Biochemist: The target is a GrpB family protein from Hyphomicrobiales: MAHPCCFHLVHNHQQAHDAAQRLFEHLRAEIEPLLPASAEILHIGATAVPGCLTKGDLDVVVRVDRDDYPAAEAKLADRFLRNRGSVRNEEFAAFEDPNRVPHLGIQLTTKGSDLDLFHLFTAALVANPELVGRYNAIKLAYHGRPMDEYRAVKDAFVSEVLRSRPR

The starting minibinder is: GVKIIFSKSPETLKKALRRAADNPNYEFLYNKEEIKITIKQKDGSYIIIIFPLKDLKISKDELSSLFVITLLRD

Here is the predicted structure of the unmutated complex.
Amino acid sequence: MAHPCCFHLVHNHQQAHDAAQRLFEHLRAEIEPLLPASAEILHIGATAVPGCLTKGDLDVVVRVDRDDYPAAEAKLADRFLRNRGSVRNEEFAAFEDPNRVPHLGIQLTTKGSDLDLFHLFTAALVANPELVGRYNAIKLAYHGRPMDEYRAVKDAFVSEVLRSRPR
Amino acid sequence: GVKIIFSKSPETLKKALRRAADNPNYEFLYNKEEIKITIKQKDGSYIIIIFPLKDLKISKDELSSLFVITLLRD
Repeated sequence: MAHPCCFHLVHNHQQAHDAAQRLFEHLRAEIEPLLPASAEILHIGATAVPGCLTKGDLDVVVRVDRDDYPAAEAKLADRFLRNRGSVRNEEFAAFEDPNRVPHLGIQLTTKGSDLDLFHLFTAALVANPELVGRYNAIKLAYHGRPMDEYRAVKDAFVSEVLRSRPR
Repeated sequence: GVKIIFSKSPETLKKALRRAADNPNYEFLYNKEEIKITIKQKDGSYIIIIFPLKDLKISKDELSSLFVITLLRD
């Protein structure tokens, strides 16, 4: 059994991608009617990137217009747990549902705001298989190691990818 | 009690963010003037670390990237 504080890749990454896609499609159908018409609901993170190794969680971003943010935030807060280990302000909030399979994370962002970057990181990986190869090498090297150690190396990699993107 | 610490160190902020991921004892508030980290300790006391943005030597773009990195579950 995997130690809770350690980073563990799933064995069958394609099965994990497929499970995340199925949950995403169900989740989108569930929340889209509750959200303002401006809402864009996107599958992000490792399970949205072909060939990317993963620990199996589903990451989702909901992007909304500024005027719609308060309503969207209230709707998501009624339905999901707030992610307490995250940032919150007038333009961003994070939510989760650890009882979903896979574990669900939802980031609510205001379009054009400072934290409206989640889809851009995902797109950079989709567009560049060399970056996916580097990310996978990091994940393989840290599989089974403490989560803090993995996050430090991931931090450096993701920062480089986002820093290099066009403005 | 409550212990309040002021910091201008980007390295201290980065360490706090890495430790905060999936940790319900950490809360981050980020507004136009500061980042405030509230840490609930085992004994029920709190540590509050305040990073005034005017003193923090990190660009706005780097700060945004740092939060995105921390918040992606995978």

Structural biologist: All the structures and binding effects here come from computation, not measurement.

Biochemist: Is the design with binder substitutions F28->Y and S64->Y predicted to bind more strongly?

Structural biologist: F28, on the binder's second strand, rests against target S86 and V87 and pairs backbones with R88. S64, on its second helix, hydrogen-bonds to target D114's backbone. This design appears to bind more weakly. It has no reliable modelled pose, and neither substitution can be blamed alone.

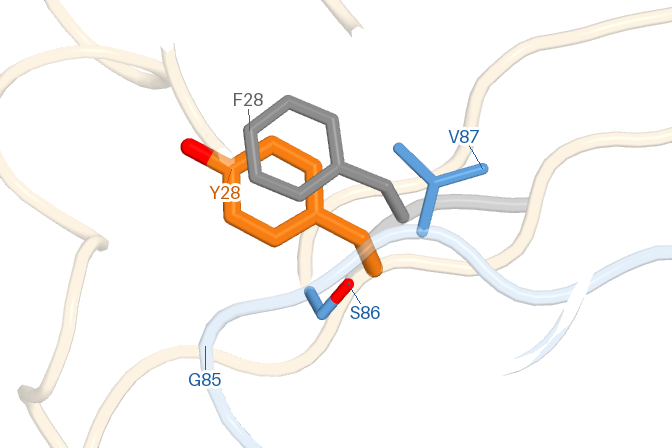
F28->Y near target G85, S86 and V87, with the old side chain gray, the new one orange and target residues blue. Throughout, dashed lines are the polar contacts of just the one model drawn; a bond that most other predictions lack is treated as absent in the text.

Biochemist: Tell me plainly whether N23->D helps or harms.

Structural biologist: Binder loop residue N23 only grazes target R84 and G85. Neither, really, by prediction. Aspartate stays equally peripheral, so the starting design remains our template.

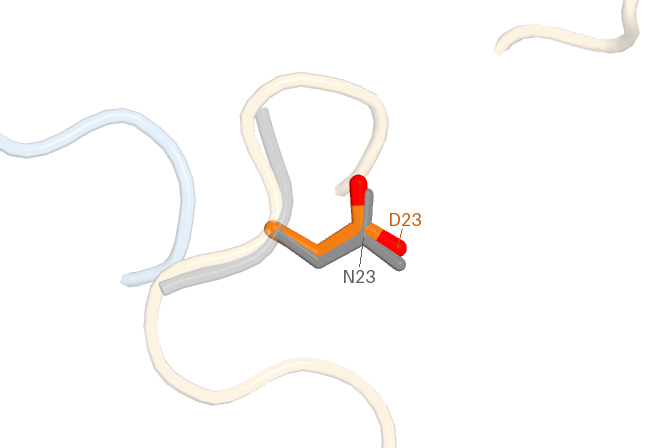
N23->D, with no target residue close enough to draw.

Biochemist: Should I worry that F67->W might wreck binding?

Structural biologist: F67, on the second helix, sits against target V87 and L115. Yes, binding is predicted to worsen greatly. No dependable pose emerges, but the larger indole may not fit that hydrophobic patch.

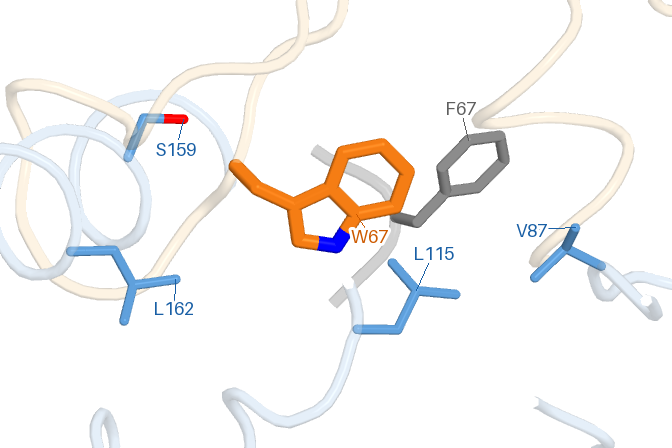
F67->W laid onto the template's pose, with target V87, L115, S159 and L162.

Biochemist: How does Y26->F with F28->Y compare with the template?

Structural biologist: Strand residue Y26 skims target R84 and G85, while F28 lies along S86 to R88. Predicted binding is about the same. F26 remains marginal; Y28 keeps the old contacts and adds packing and a hydrogen bond to target G85. Its tolerance here suggests S64->Y caused the earlier loss.

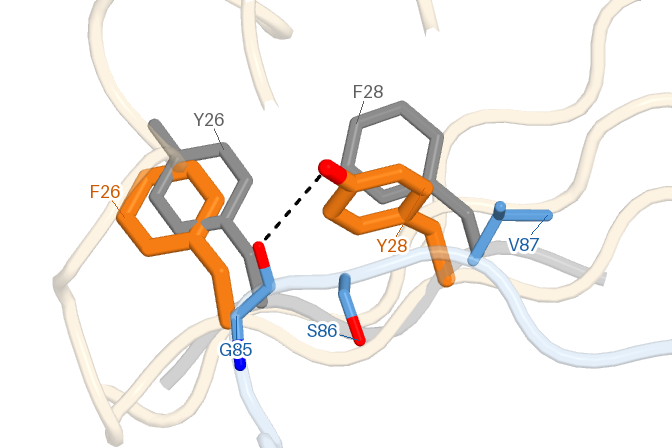
Y26->F and F28->Y with target G85, S86 and V87.

Biochemist: How does Y26->Q alter the interaction?

Structural biologist: Y26, again, hardly reaches target R84 and G85. The modelled interaction is essentially unaltered. Glutamine makes equally little contact, so the ring seems dispensable.

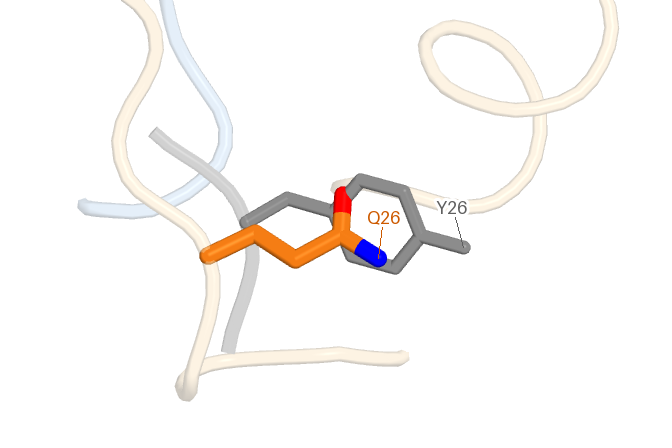
Y26->Q, with no target residue near enough to show.

Biochemist: Is S64->V predicted to strengthen binding?

Structural biologist: It removes serine's hydrogen bond to target D114. No, binding appears comparable. Valine lies against target D114, L115 and L117, perhaps trading that bond for packing of similar value.

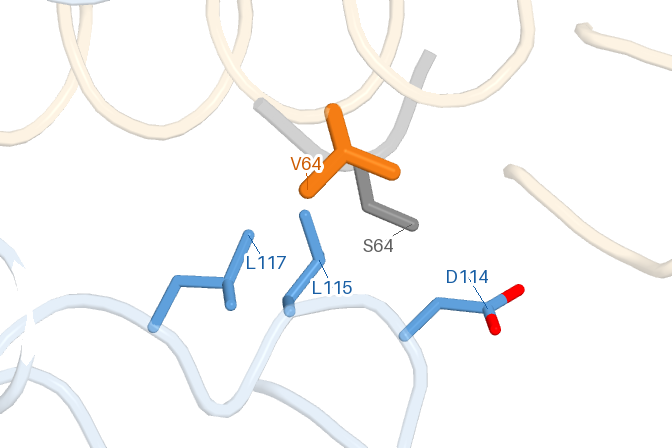
S64->V with target D114, L115 and L117.

Biochemist: Does I69->S help or harm?

Structural biologist: I69, on the second helix, contacts target D155 and V158. The substitution helps predicted binding greatly and enters the template. Serine keeps both contacts and hydrogen-bonds to D155's side chain and backbone, while its own backbone bonds to target K154. A small polar residue probably suits these charged neighbours better than a branched hydrocarbon.

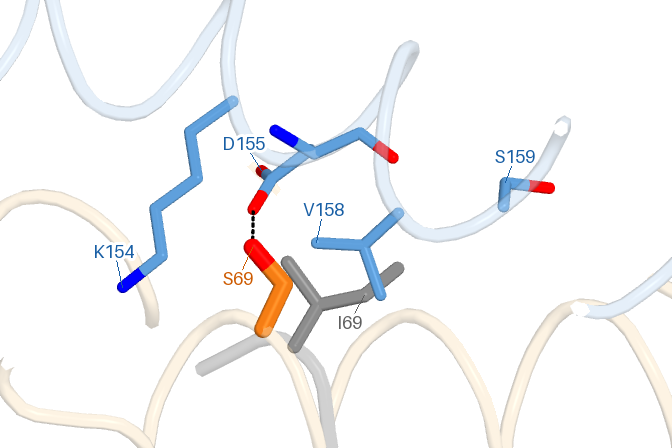
I69->S with target K154, D155, V158 and S159.

Biochemist: Should I be concerned about R18->Y?

Structural biologist: R18, on the first helix, touches target D148, R151 and A152 and forms a salt bridge with D155. No, the substitution is expected to enhance binding, and it is kept. Tyrosine packs against all four and hydrogen-bonds to D155, so its ring may more than repay the lost charge. Binder S69 loses its hydrogen bonds to D155, suggesting they aren't that serine's whole benefit.

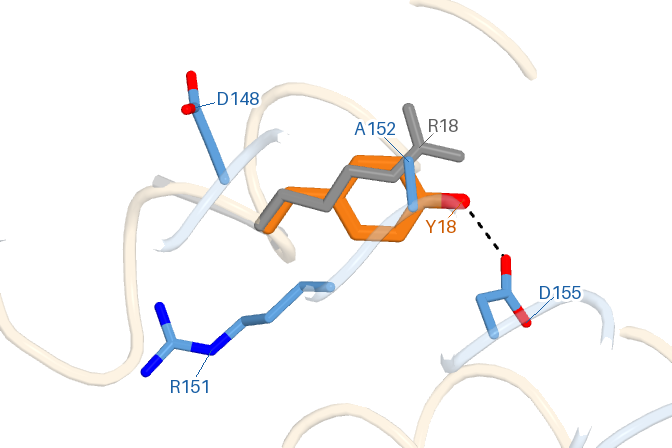
R18->Y with target D148, R151, A152 and D155.

Biochemist: How does D74->T compare with this template?

Structural biologist: The binder's terminal D74 touches target A46, Y135 and K154, close to the like charge of D59. The design is predicted to bind much as the template does. Threonine hydrogen-bonds to D59 but gives up packing against Y135 and K154, changes that may cancel.

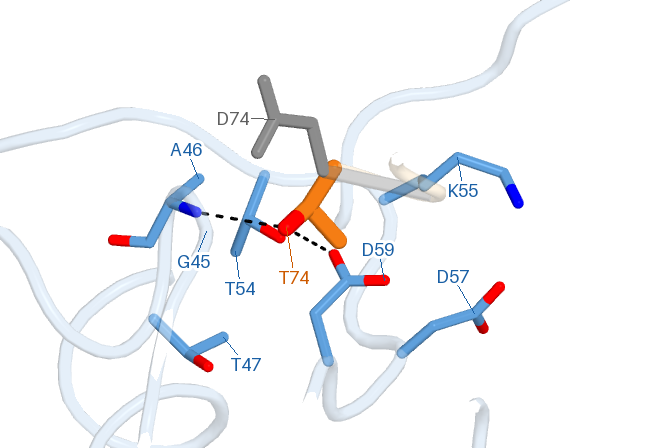
D74->T with target residues including A46, K55, D57 and D59.

Biochemist: What does P24->E do to the interaction?

Structural biologist: Binder loop residue P24 leans on target R84. Computed binding hardly changes. Glutamate keeps that contact but forms no salt bridge, despite the opposite charges.

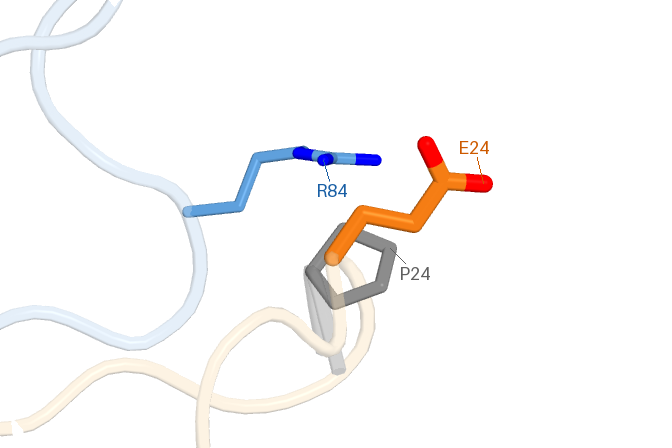
P24->E with target R84.

Biochemist: Is the D22->L design predicted to bind more strongly?

Structural biologist: D22, in the same loop, has a salt bridge to target R151. No, it appears comparable. Leucine only brushes target N83 and R151, so that bridge probably contributes little.

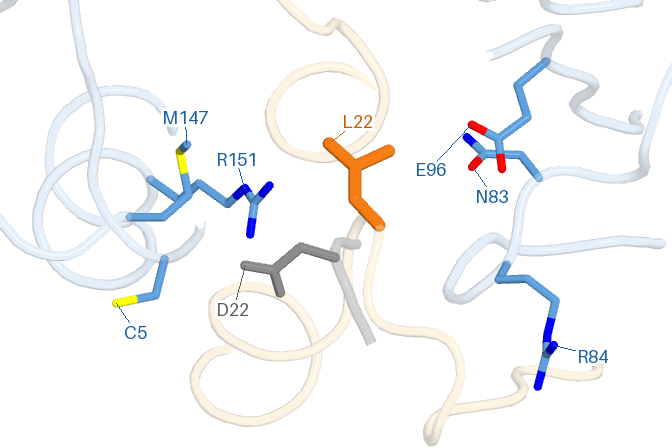
D22->L with target residues including N83, R84, E96 and R151.

Biochemist: Plainly, does Y18->I help or harm?

Structural biologist: Y18 spans target D148, R151, A152 and D155. The substitution harms predicted binding, so tyrosine stays. Isoleucine reaches only D148 and A152, and the position's hydrogen bonds to R151 and D155 disappear. Although binder S69 regains its bonds to D155, the shorter side chain probably covers too little of this target helix.

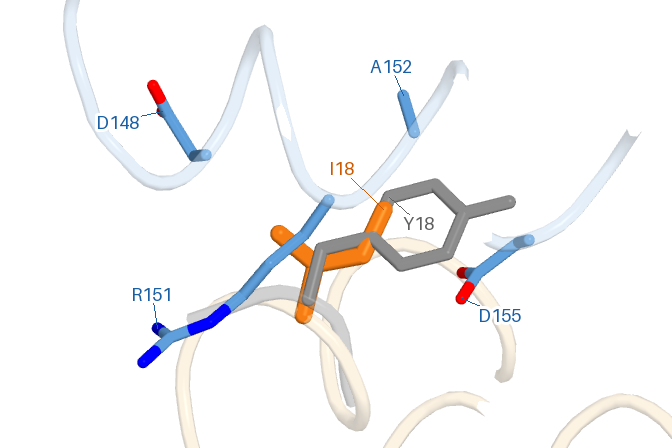
Y18->I with target D148, R151, A152 and D155.

Biochemist: Is L71->A anything to worry about?

Structural biologist: L71, ending the second helix, contacts target S86, V87, F92 and F118. No, binding is predicted to improve, and the template takes alanine. It retains F92, F118 and a backbone hydrogen bond to target Q107, while binder A20 gains contact with target G85. Less bulk may let the binder settle differently, though the contacts don't clearly explain the gain.

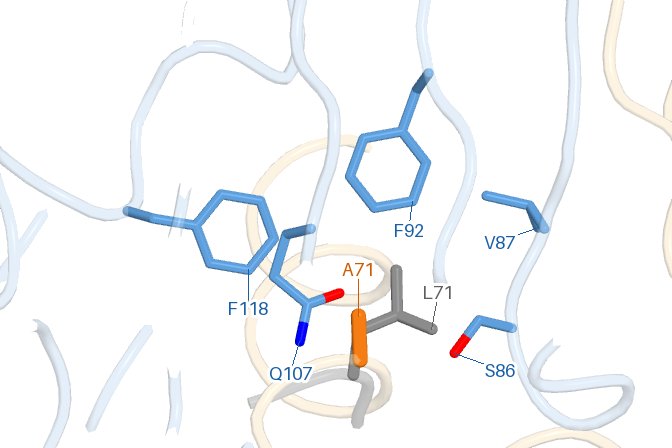
L71->A with target S86, V87, F92, Q107 and F118.

Biochemist: Describe how F28->V with Y30->Q compares with the template.

Structural biologist: F28 covers target G85, S86 and V87, Y30 touches target N89, and both pair backbones with R88. The design binds more tightly in the prediction, and both substitutions carry forward. The R88 pairing persists, V28 adds a backbone bond with target R84, and Q30 hydrogen-bonds to N89. Valine's preference for strands may help, but neither substitution can take the credit alone.

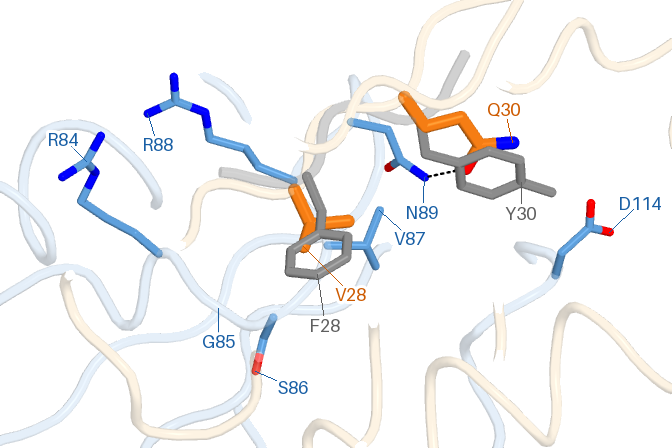
F28->V and Y30->Q with target R84 through N89 and D114.

Biochemist: How does F67->Y alter the interaction?

Structural biologist: F67 still lies against target V87 and L115. Predicted binding stays about level, so the template keeps phenylalanine. Tyrosine touches the same pair, suggesting room for a hydroxyl, though apparently not for tryptophan's second ring.

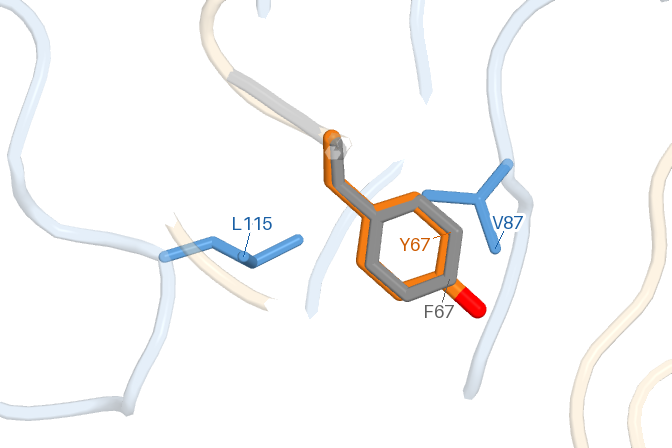
F67->Y with target V87 and L115.

Biochemist: Which design comes out best overall?

Structural biologist: The one carrying R18->Y, F28->V, Y30->Q, I69->S and L71->A. It has a confidently modelled interface and is predicted to bind far better than the start: GVKIIFSKSPETLKKALYRAADNPNYEVLQNKEEIKITIKQKDGSYIIIIFPLKDLKISKDELSSLFVSTALRD

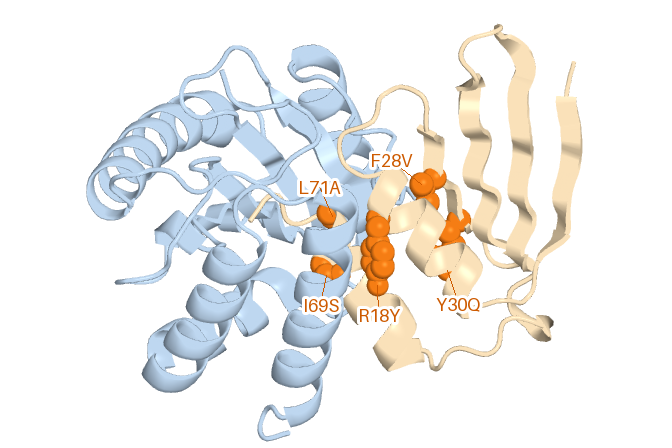
The final complex, with the target pale blue, the binder pale orange and side chains differing from the start as orange spheres.

Biochemist: So what does this target want from a binder?

Structural biologist: The predictions favor a helix with carefully sized hydrophobic residues: phenylalanine or tyrosine at 67 against target V87 and L115, and alanine over leucine at 71 beside F92 and F118. Binder V68 and L72 also pack around target F118, and binder R73 forms salt bridges with target D57 and E96, though no substitution tests those three.

Facing the target's charged helix around D155, they favor residues that can both pack and hydrogen-bond: tyrosine at 18 and serine at 69. Along target R84 to N89, they favor a backbone-paired strand with valine at 28 and glutamine at 30, taken together.

The substitutions at binder positions 22, 23, 24, 26 and 74 make little predicted difference. The predictions argue against tryptophan at 67, isoleucine at 18 or 69, and probably tyrosine at 64, where serine or valine serves.